The target is a DUF1877 family protein from Micromonosporaceae, and the chain used here may be only one domain of it. The binder is a nanobody, a single antibody domain that reaches its target mainly through three loops, CDR1 to CDR3. Residues are numbered sequentially along each chain shown. Structures and binding outcomes alike are computer predictions of interface quality, with no experiment behind them.

Target: MGVLYDYFRTGDEEAVAKLMAATDGGPVVREGGSPLVDALDAKGIDPSVVLGKVVSFALDVPWTAGLVGERLVWPDGPGPDPEYEGPWVAALSDRARDALAGVTDDQLPGLADRWSRIEELSHYSDMQPGAMLSVLHEFVGLARRARANAESLYCWICL

Starting design: QVQLVESGGGLVQAGDSLTLSCAASGRTFDVPTTGWFRQHPGKEREFVASIGKLFGLTYYADSVKGRFTISRDDVKNMVYLQMNSLKPEDTAVYYCAASKGAKLLLREDDADYWGQGTQVTVSS

Predicted structure:
């Protein structure tokens, strides 16, 4: 079973908690149903490394761990449960949102080409032409809508 | 396939510090949890500490909490165990282990990959 990542925009951590209650812990993107929130199913694209690398390209900085500022926001509680295996929701920083939102249409093909070539994607040897361009375009759109509404980006994660 | 190679073991005196290293190679993005076990002579391997790729969360056995610190370097694919205030009771073979599961409290059969082990001996 592959690793699931649903990216979404919403107002704050209280809204995240309400969404998790409404979905019984996700997934956020549901097959066959009306979406509860503006969301993107980005299977295999983790926030720290795979998304973080295209964010680093957009910012023209070296990738580092924590570049997208991912922070655990759900489940909440007084400390880590060492037996818990997910799912989780991470908040992404405003810097990461703004980096994605600021990508222009002219930049998309070049960034997508660089993104398709990162080491973490190298074992997907049969990638469709333009697949990463389509995915990046969806991320940029989601980020633009989040910024326009003074919202953050979040990632629901199930390993 | 993930390969794990430990280093940094040796002979030290009680109260000393020692850092163990675990170098990981192969399909390392498929293993969200890495940790350390140790095996005292004549006993089963016991959990020492773990670190998750998500959020850098850590978990420690009670016997080492406050004295040992686990950390990682994602660029180098390294996991470290900093062992401070070592006691003779810490004498063991230390093994690096990695799991395809996200659980921080690892049992021996949760670990999918193991290193060869490195000996730590703490003399009084």
């Amino acid at each position: 079973m592959g690793v699931l990542y649903d990216y979404f925009r919403t107002g704050d951590e209280e809204a995240v908690a309400k969404l998790m209650a409404a979905t019984d812990g996700g997934p956020v993107v549901r097959e066959g149903g009306s979406p509860l929130v503006d969301a993107l199913d980005a299977k295999g694209i983790d926030p720290s490394v795979v998304l973080g690398k295209v964010v680093s390209f957009a910012l023209d900085v070296p990738w580092t761990a924590g570049l997208v500022g991912e922070r655990l926001v759900w489940p909440d509680g007084p400390g880590p449960d060492p037996e818990y295996e997910g799912p989780w929701v991470a908040a992404l920083s405003d810097r990461a949102r703004d980096a994605l939102a600021g990508v222009t249409d002219d930049q998309l093909p070049g960034l997508a080409d660089r993104w398709s070539r990162i080491e973490e994607l190298s074992h997907y040897s049969d990638m469709q032409p333009g697949a990463m361009l389509s995915v990046l375009h969806e991320f940029v759109g989601l980020a633009r809508r989040a910024r326009a509404n003074a919202e953050s980006l979040y990632c629901w994660i199930c390993l | 396939q993930v390969q794990l190679v430990e280093s940094g073991g040796g002979l030290v005196q009680a109260g000393d510090s020692l850092t163990l290293s675990c170098a990981a190679s192969g399909r390392t993005f498929d293993v969200p949890t890495t940790g350390w076990f140790r095996q005292h002579p004549g006993k089963e391997r016991e959990f020492v500490a773990s670190i998750g790729k998500l959020f850098g969360l850590t978990y420690y056995a009670d016997s080492v909490k406050g004295r040992f610190t686990i950390s990682r370097d994602d660029v180098k694919n390294m996991v470290y165990l900093q062992m401070n205030s070592l006691k003779p009771e810490d004498t063991a073979v230390y093994y690096c282990a990695a799991s395809k599961g996200a659980k921080l409290l690892l049992r021996e059969d949760d670990a999918d990959y193991w290193g060869q082990g490195t000996q730590v001996t703490v003399s009084s």

In the starting model, CDR2 supplied the greasy centre: F55 lay against R71, L72, W88 and A90 of the target, and L54 against W88 and I157. CDR3 ran along a target loop, where L104 and L105 each formed a backbone-to-backbone hydrogen bond with P82, K103 lay against E83 and E85, and R107 made a salt bridge with E83. A102 touched W88 and L159, and Y59 of CDR2 covered P82. CDR1 added F29 on the target's H123 and P32 on L159. Each variant below was built on the best design so far and compared with it.

Variant 1: G101->Q

The G101->Q mutation in CDR3 ranked far worse, so the starting design stayed the best so far. Binder residue G101 had made only faint contact with the target's E85, and Q101 could not be placed reliably in the model. Glutamine is bulkier than glycine but carries no charge to offer the acidic E85, which may be why the added size brought no benefit.

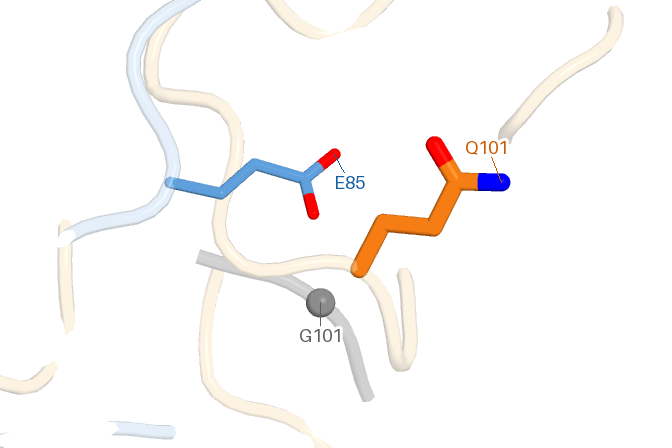
Close-up of G101->Q near target residue E85, with the old side chain in gray, the new one in orange and the target in blue. In every panel, a dashed line is a polar contact in that particular model; the text follows the consensus of the predictions, so the two can differ.

Variant 2: P32->H

The P32->H mutation in CDR1 ranked better and was carried forward. Both the old proline and the new histidine rested on the target's L159, while L54 of the binder lost its contact with I157. The contacts therefore do not account for the gain; they show only that histidine could occupy this spot.

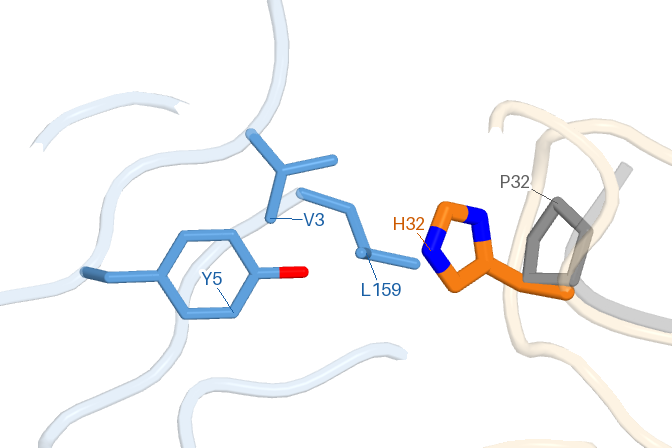
Close-up of P32->H near target residues V3, Y5 and L159.

Variant 3: L54->F and G101->R

This variant joined L54->F in CDR2 with G101->R in CDR3, and it ranked better, becoming the best design so far. L54 had touched only W88 of the target; F54 reached Y5, W88, I157 and L159. G101 had barely met L159, whereas R101 formed a salt bridge with E85. Nearby, A102 gained a backbone hydrogen bond to E85, and K103 a salt bridge with E83. A larger aromatic ring and an added positive charge both plausibly suit these surroundings, but the pair was never separated.

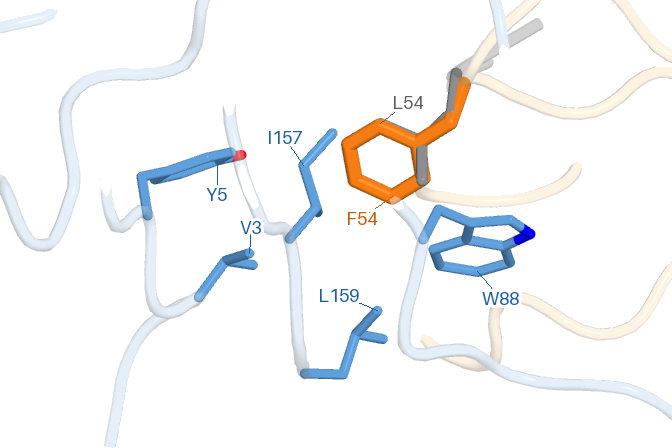
Close-up of L54->F near target residues V3, Y5, W88, I157 and L159.

Variant 4: R27->H and L104->F

Combining R27->H in CDR1 with L104->F in CDR3 ranked worse, and neither mutation was kept. Residue 27 had no steady target contact before or after. F104 kept the backbone hydrogen bonding with P82 and spread over P80 and D81 as well. More contact thus came with a poorer prediction; the bulk of phenylalanine may fit badly here, though the histidine cannot be ruled out as the cause.

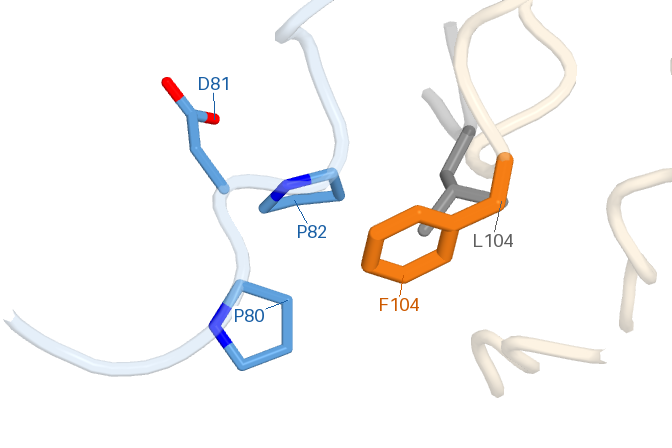
Close-up of L104->F near target residues P80, D81 and P82.

Variant 5: R27->L

On its own, R27->L in CDR1 was predicted to be neutral, and R27 was retained. The arginine had no steady partner on the target, while L27 settled against H123. That new contact did not raise predicted affinity, perhaps because one greasy touch merely offset the loss of a charged side chain.

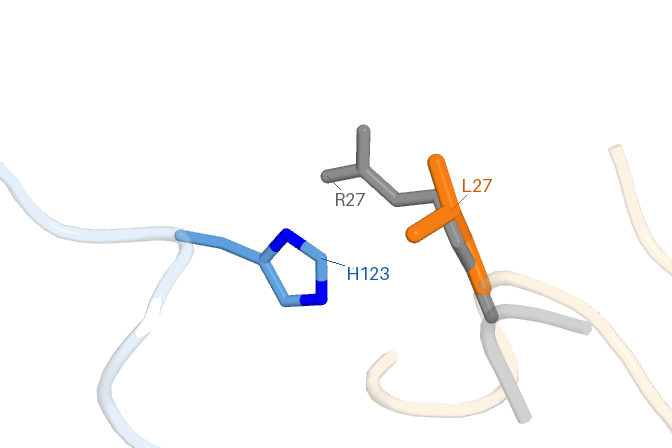
Close-up of R27->L near target residue H123.

Variant 6: R27->K

R27->K, at the same CDR1 position, was also predicted to be neutral and was not carried forward. Neither arginine nor lysine held a steady contact with the target. Since the swap preserves the positive charge and the side chain had no partner to lose, little change would be expected.

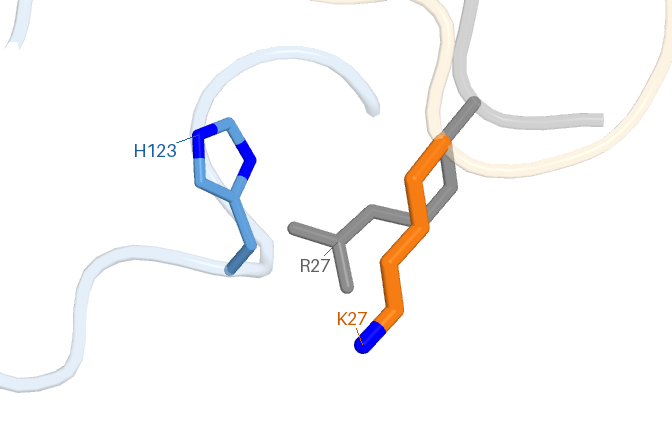
Close-up of R27->K near target residue H123.

Variant 7: Y59->M

With Y59->M in CDR2, predicted affinity fell by a large margin, and the best design so far was unchanged. Both Y59 and M59 lay on the target's P82, but with methionine in place the neighbouring L104 moved its packing from P82 to P80. Methionine is greasy yet lacks an aromatic ring, and a flat ring may be what suits this proline.

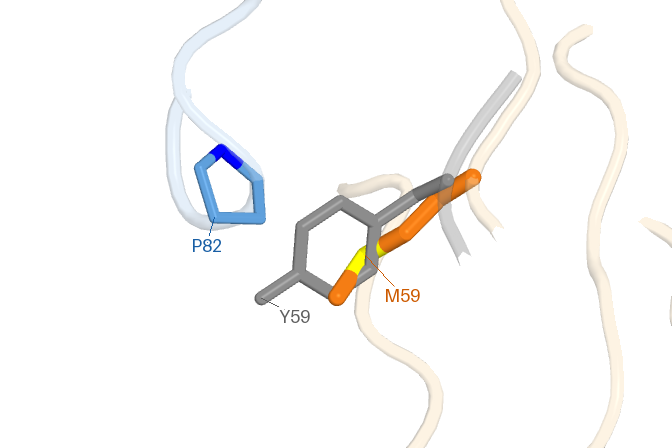
Close-up of Y59->M near target residue P82.

Variant 8: F55->L and L104->D

The double variant F55->L in CDR2 and L104->D in CDR3 ranked far worse and was set aside. F55 had covered R71, L72, W88 and A90, and L104 had packed on and hydrogen-bonded with P82; neither replacement could be placed with confidence. Aspartate puts a charge where a greasy side chain had been, a likely handicap, but this variant alone cannot divide the blame.

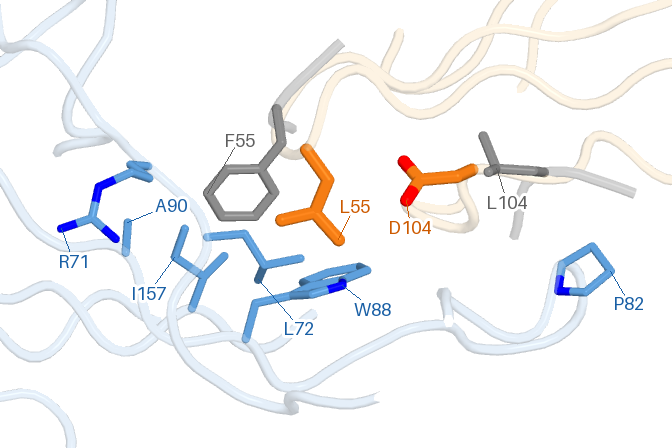
Close-up of F55->L and L104->D, laid onto the earlier design's pose, near target residues R71, L72, P82, W88, A90 and I157.

Variant 9: F29->L

The F29->L mutation in CDR1 ranked better and became part of the best design so far. F29 had rested on the target's H123; L29 instead packed among V49, V50, E120 and Y124. Around it, G26 gained a backbone hydrogen bond to H123, while the side chain of R27 bonded to the backbone of H123 and lay against Y124. Leucine, smaller and aliphatic, probably suits the two valines better than a bulky ring does.

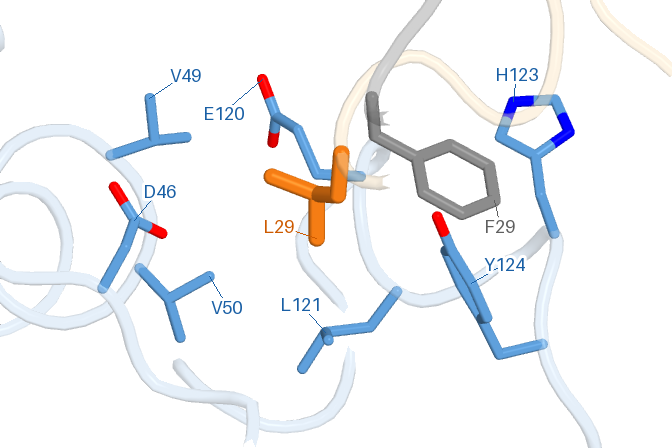
Close-up of F29->L near target residues D46, V49, V50, E120, L121, H123 and Y124.

Variant 10: H32->N and F55->D

Together, H32->N in CDR1 and F55->D in CDR2 were predicted to be neutral, so the best design so far stood. This is surprising. N32 only grazed V3 and L159, where H32 had packed, and D55 kept just faint contact with L72 and W88. K53 also lost D46, and D74 lost W63, while F54 gained V3. The contacts do not explain why such losses cost so little.

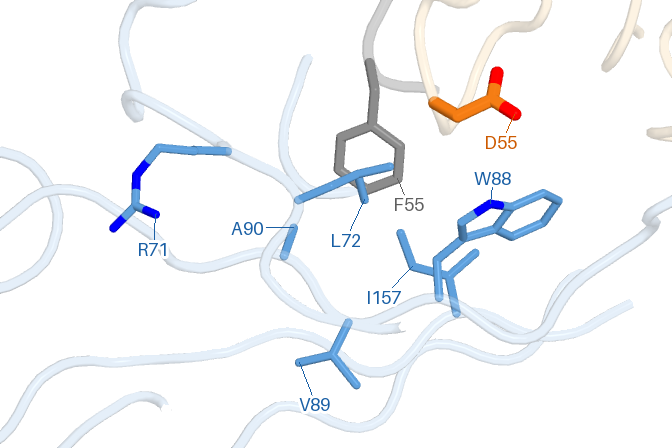
Close-up of F55->D near target residues R71, L72, W88, V89, A90 and I157.

Variant 11: F55->L

F55->L, now tested alone in CDR2, was predicted to be strongly deleterious. L55 still packed on L72 and W88 but gave up R71 and A90, and K53 lost its contact with D46. Leucine is smaller than phenylalanine and has no ring, so it probably covers this part of the target less fully.

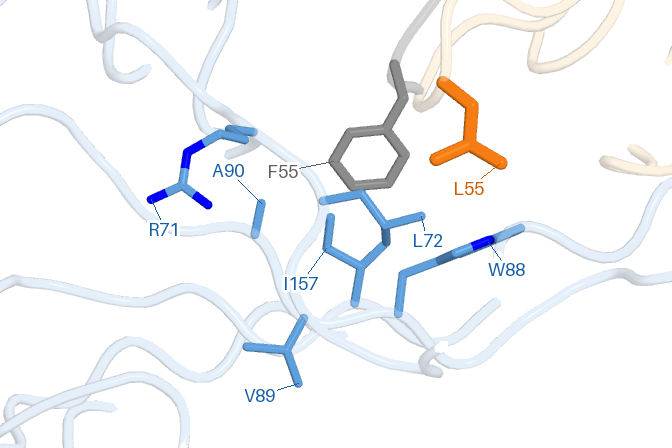
Close-up of F55->L near target residues R71, L72, W88, V89, A90 and I157.

Variant 12: Y59->W

Y59->W in CDR2 ranked about the same, and the tyrosine stayed. W59 kept the contact with the target's P82 and added P80. Both residues are aromatic, which may be why this exchange was tolerated when methionine was not; the extra contact brought no predicted gain.

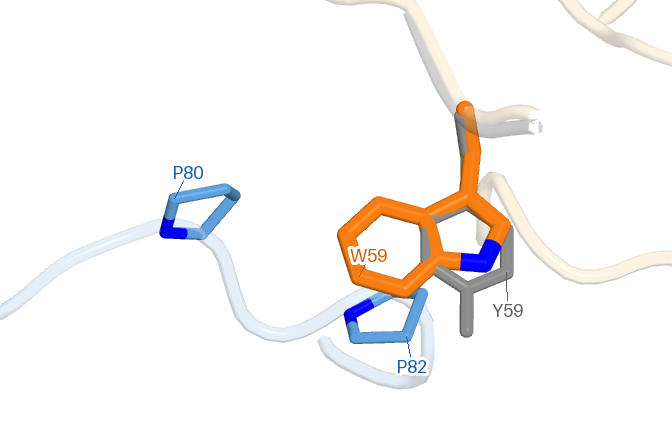
Close-up of Y59->W near target residues P80 and P82.

Variant 13: A102->R

The A102->R mutation in CDR3 ranked far worse and was dropped. A102 had packed on E85, W88 and L159 and made a backbone hydrogen bond to E85. R102 touched the same three residues plus C158, but that hydrogen bond vanished and F54 moved off W88 towards D46 and P47. The long side chain was probably too large for a place that alanine filled neatly.

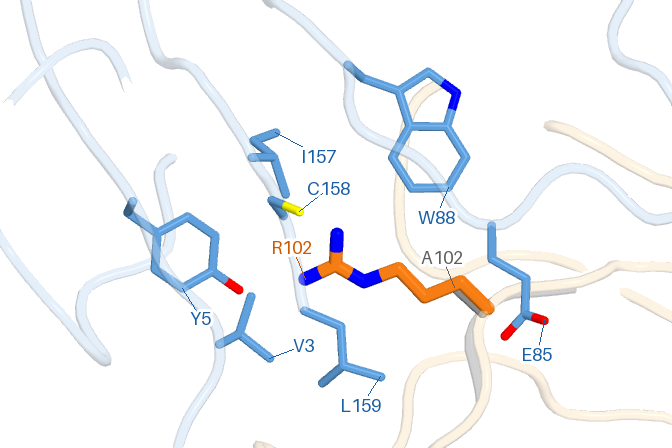
Close-up of A102->R near target residues V3, Y5, E85, W88, I157, C158 and L159.

Variant 14: K53->V and F55->W

Pairing K53->V with F55->W, both in CDR2, ranked worse. K53 had lain against the target's D46, while V53 found no steady partner. W55 held L72 and W88 but lost R71 and A90, and F54 let go of Y5. Losing a positive charge beside an acidic residue may have hurt, as may the bulkier ring; the two effects remain entangled.

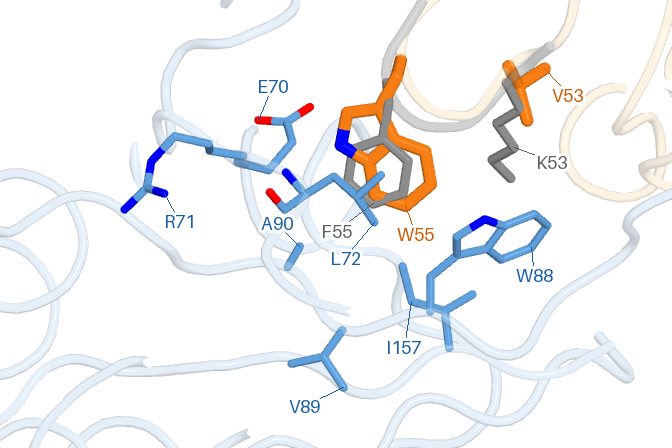
Close-up of K53->V and F55->W near target residues E70, R71, L72, W88, V89, A90 and I157.

Variant 15: K53->R and L105->V

K53->R in CDR2 and L105->V in CDR3 were, as a pair, predicted to be neutral, and neither was adopted. R53 formed a salt bridge with D46, where K53 had only packed. V105 kept both the packing and the backbone hydrogen bonding with P82. Each swap preserved the character of its side chain, positive in one case and greasy in the other, which fits the small effect.

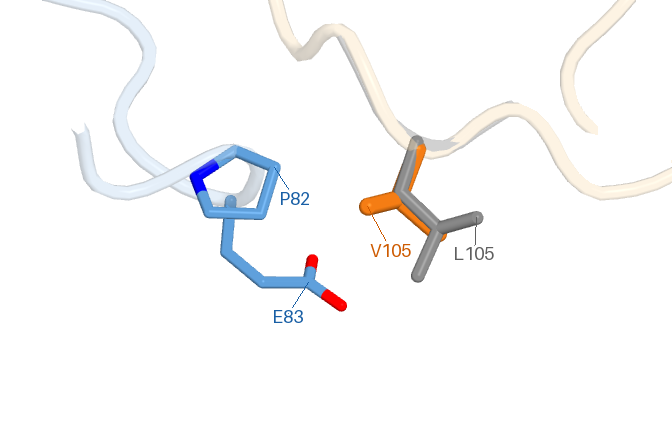
Close-up of L105->V near target residues P82 and E83.

The overall best design

The best design overall was the one reached with F29->L, carrying P32->H, L54->F and G101->R as well. It ranked far better than the starting design, and its modelled interface is confident.

Final design: QVQLVESGGGLVQAGDSLTLSCAASGRTLDVHTTGWFRQHPGKEREFVASIGKFFGLTYYADSVKGRFTISRDDVKNMVYLQMNSLKPEDTAVYYCAASKRAKLLLREDDADYWGQGTQVTVSS

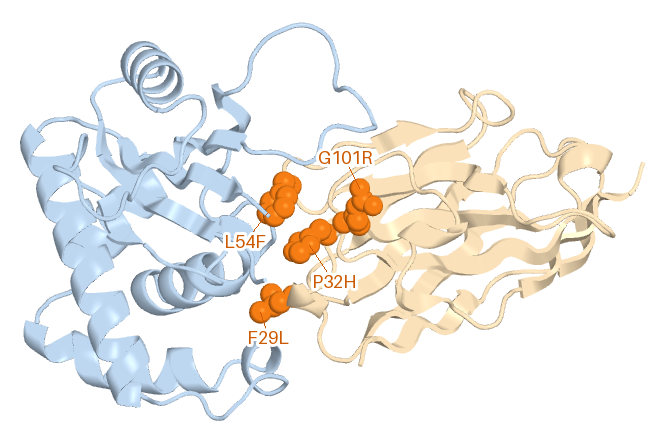
The whole final complex, with the target in pale blue, the binder in pale orange and the side chains that differ from the start as orange spheres.

What this target wants from a binder

The predictions favor a greasy, aromatic CDR2 centre. Phenylalanine at 55, over R71, L72, W88 and A90, was clearly preferred to leucine; tryptophan did worse alongside K53->V, yet aspartate was neutral alongside H32->N, so contact alone does not settle this position. Phenylalanine at 54 came with a gain, though shared with R101. Position 59 needs an aromatic ring over P82: tyrosine or tryptophan, not methionine.

In CDR3, positive charges suit the acidic E83 and E85. R101 is favored there, with its credit shared, while uncharged glutamine did badly. Position 102 should stay small, since arginine was costly. Leucine at 104 is the safer choice, as both replacements came in losing pairs, and 105 appears to accept leucine or valine beside P82.

In CDR1, leucine at 29 is favored near V49 and V50. Histidine at 32 improved on proline, but asparagine in a neutral pair leaves its exact need open. Position 27 tolerated lysine or leucine, though only before L29 brought R27 into contact. At 53, a positive charge near D46 is a sensible choice, while valine is suspect.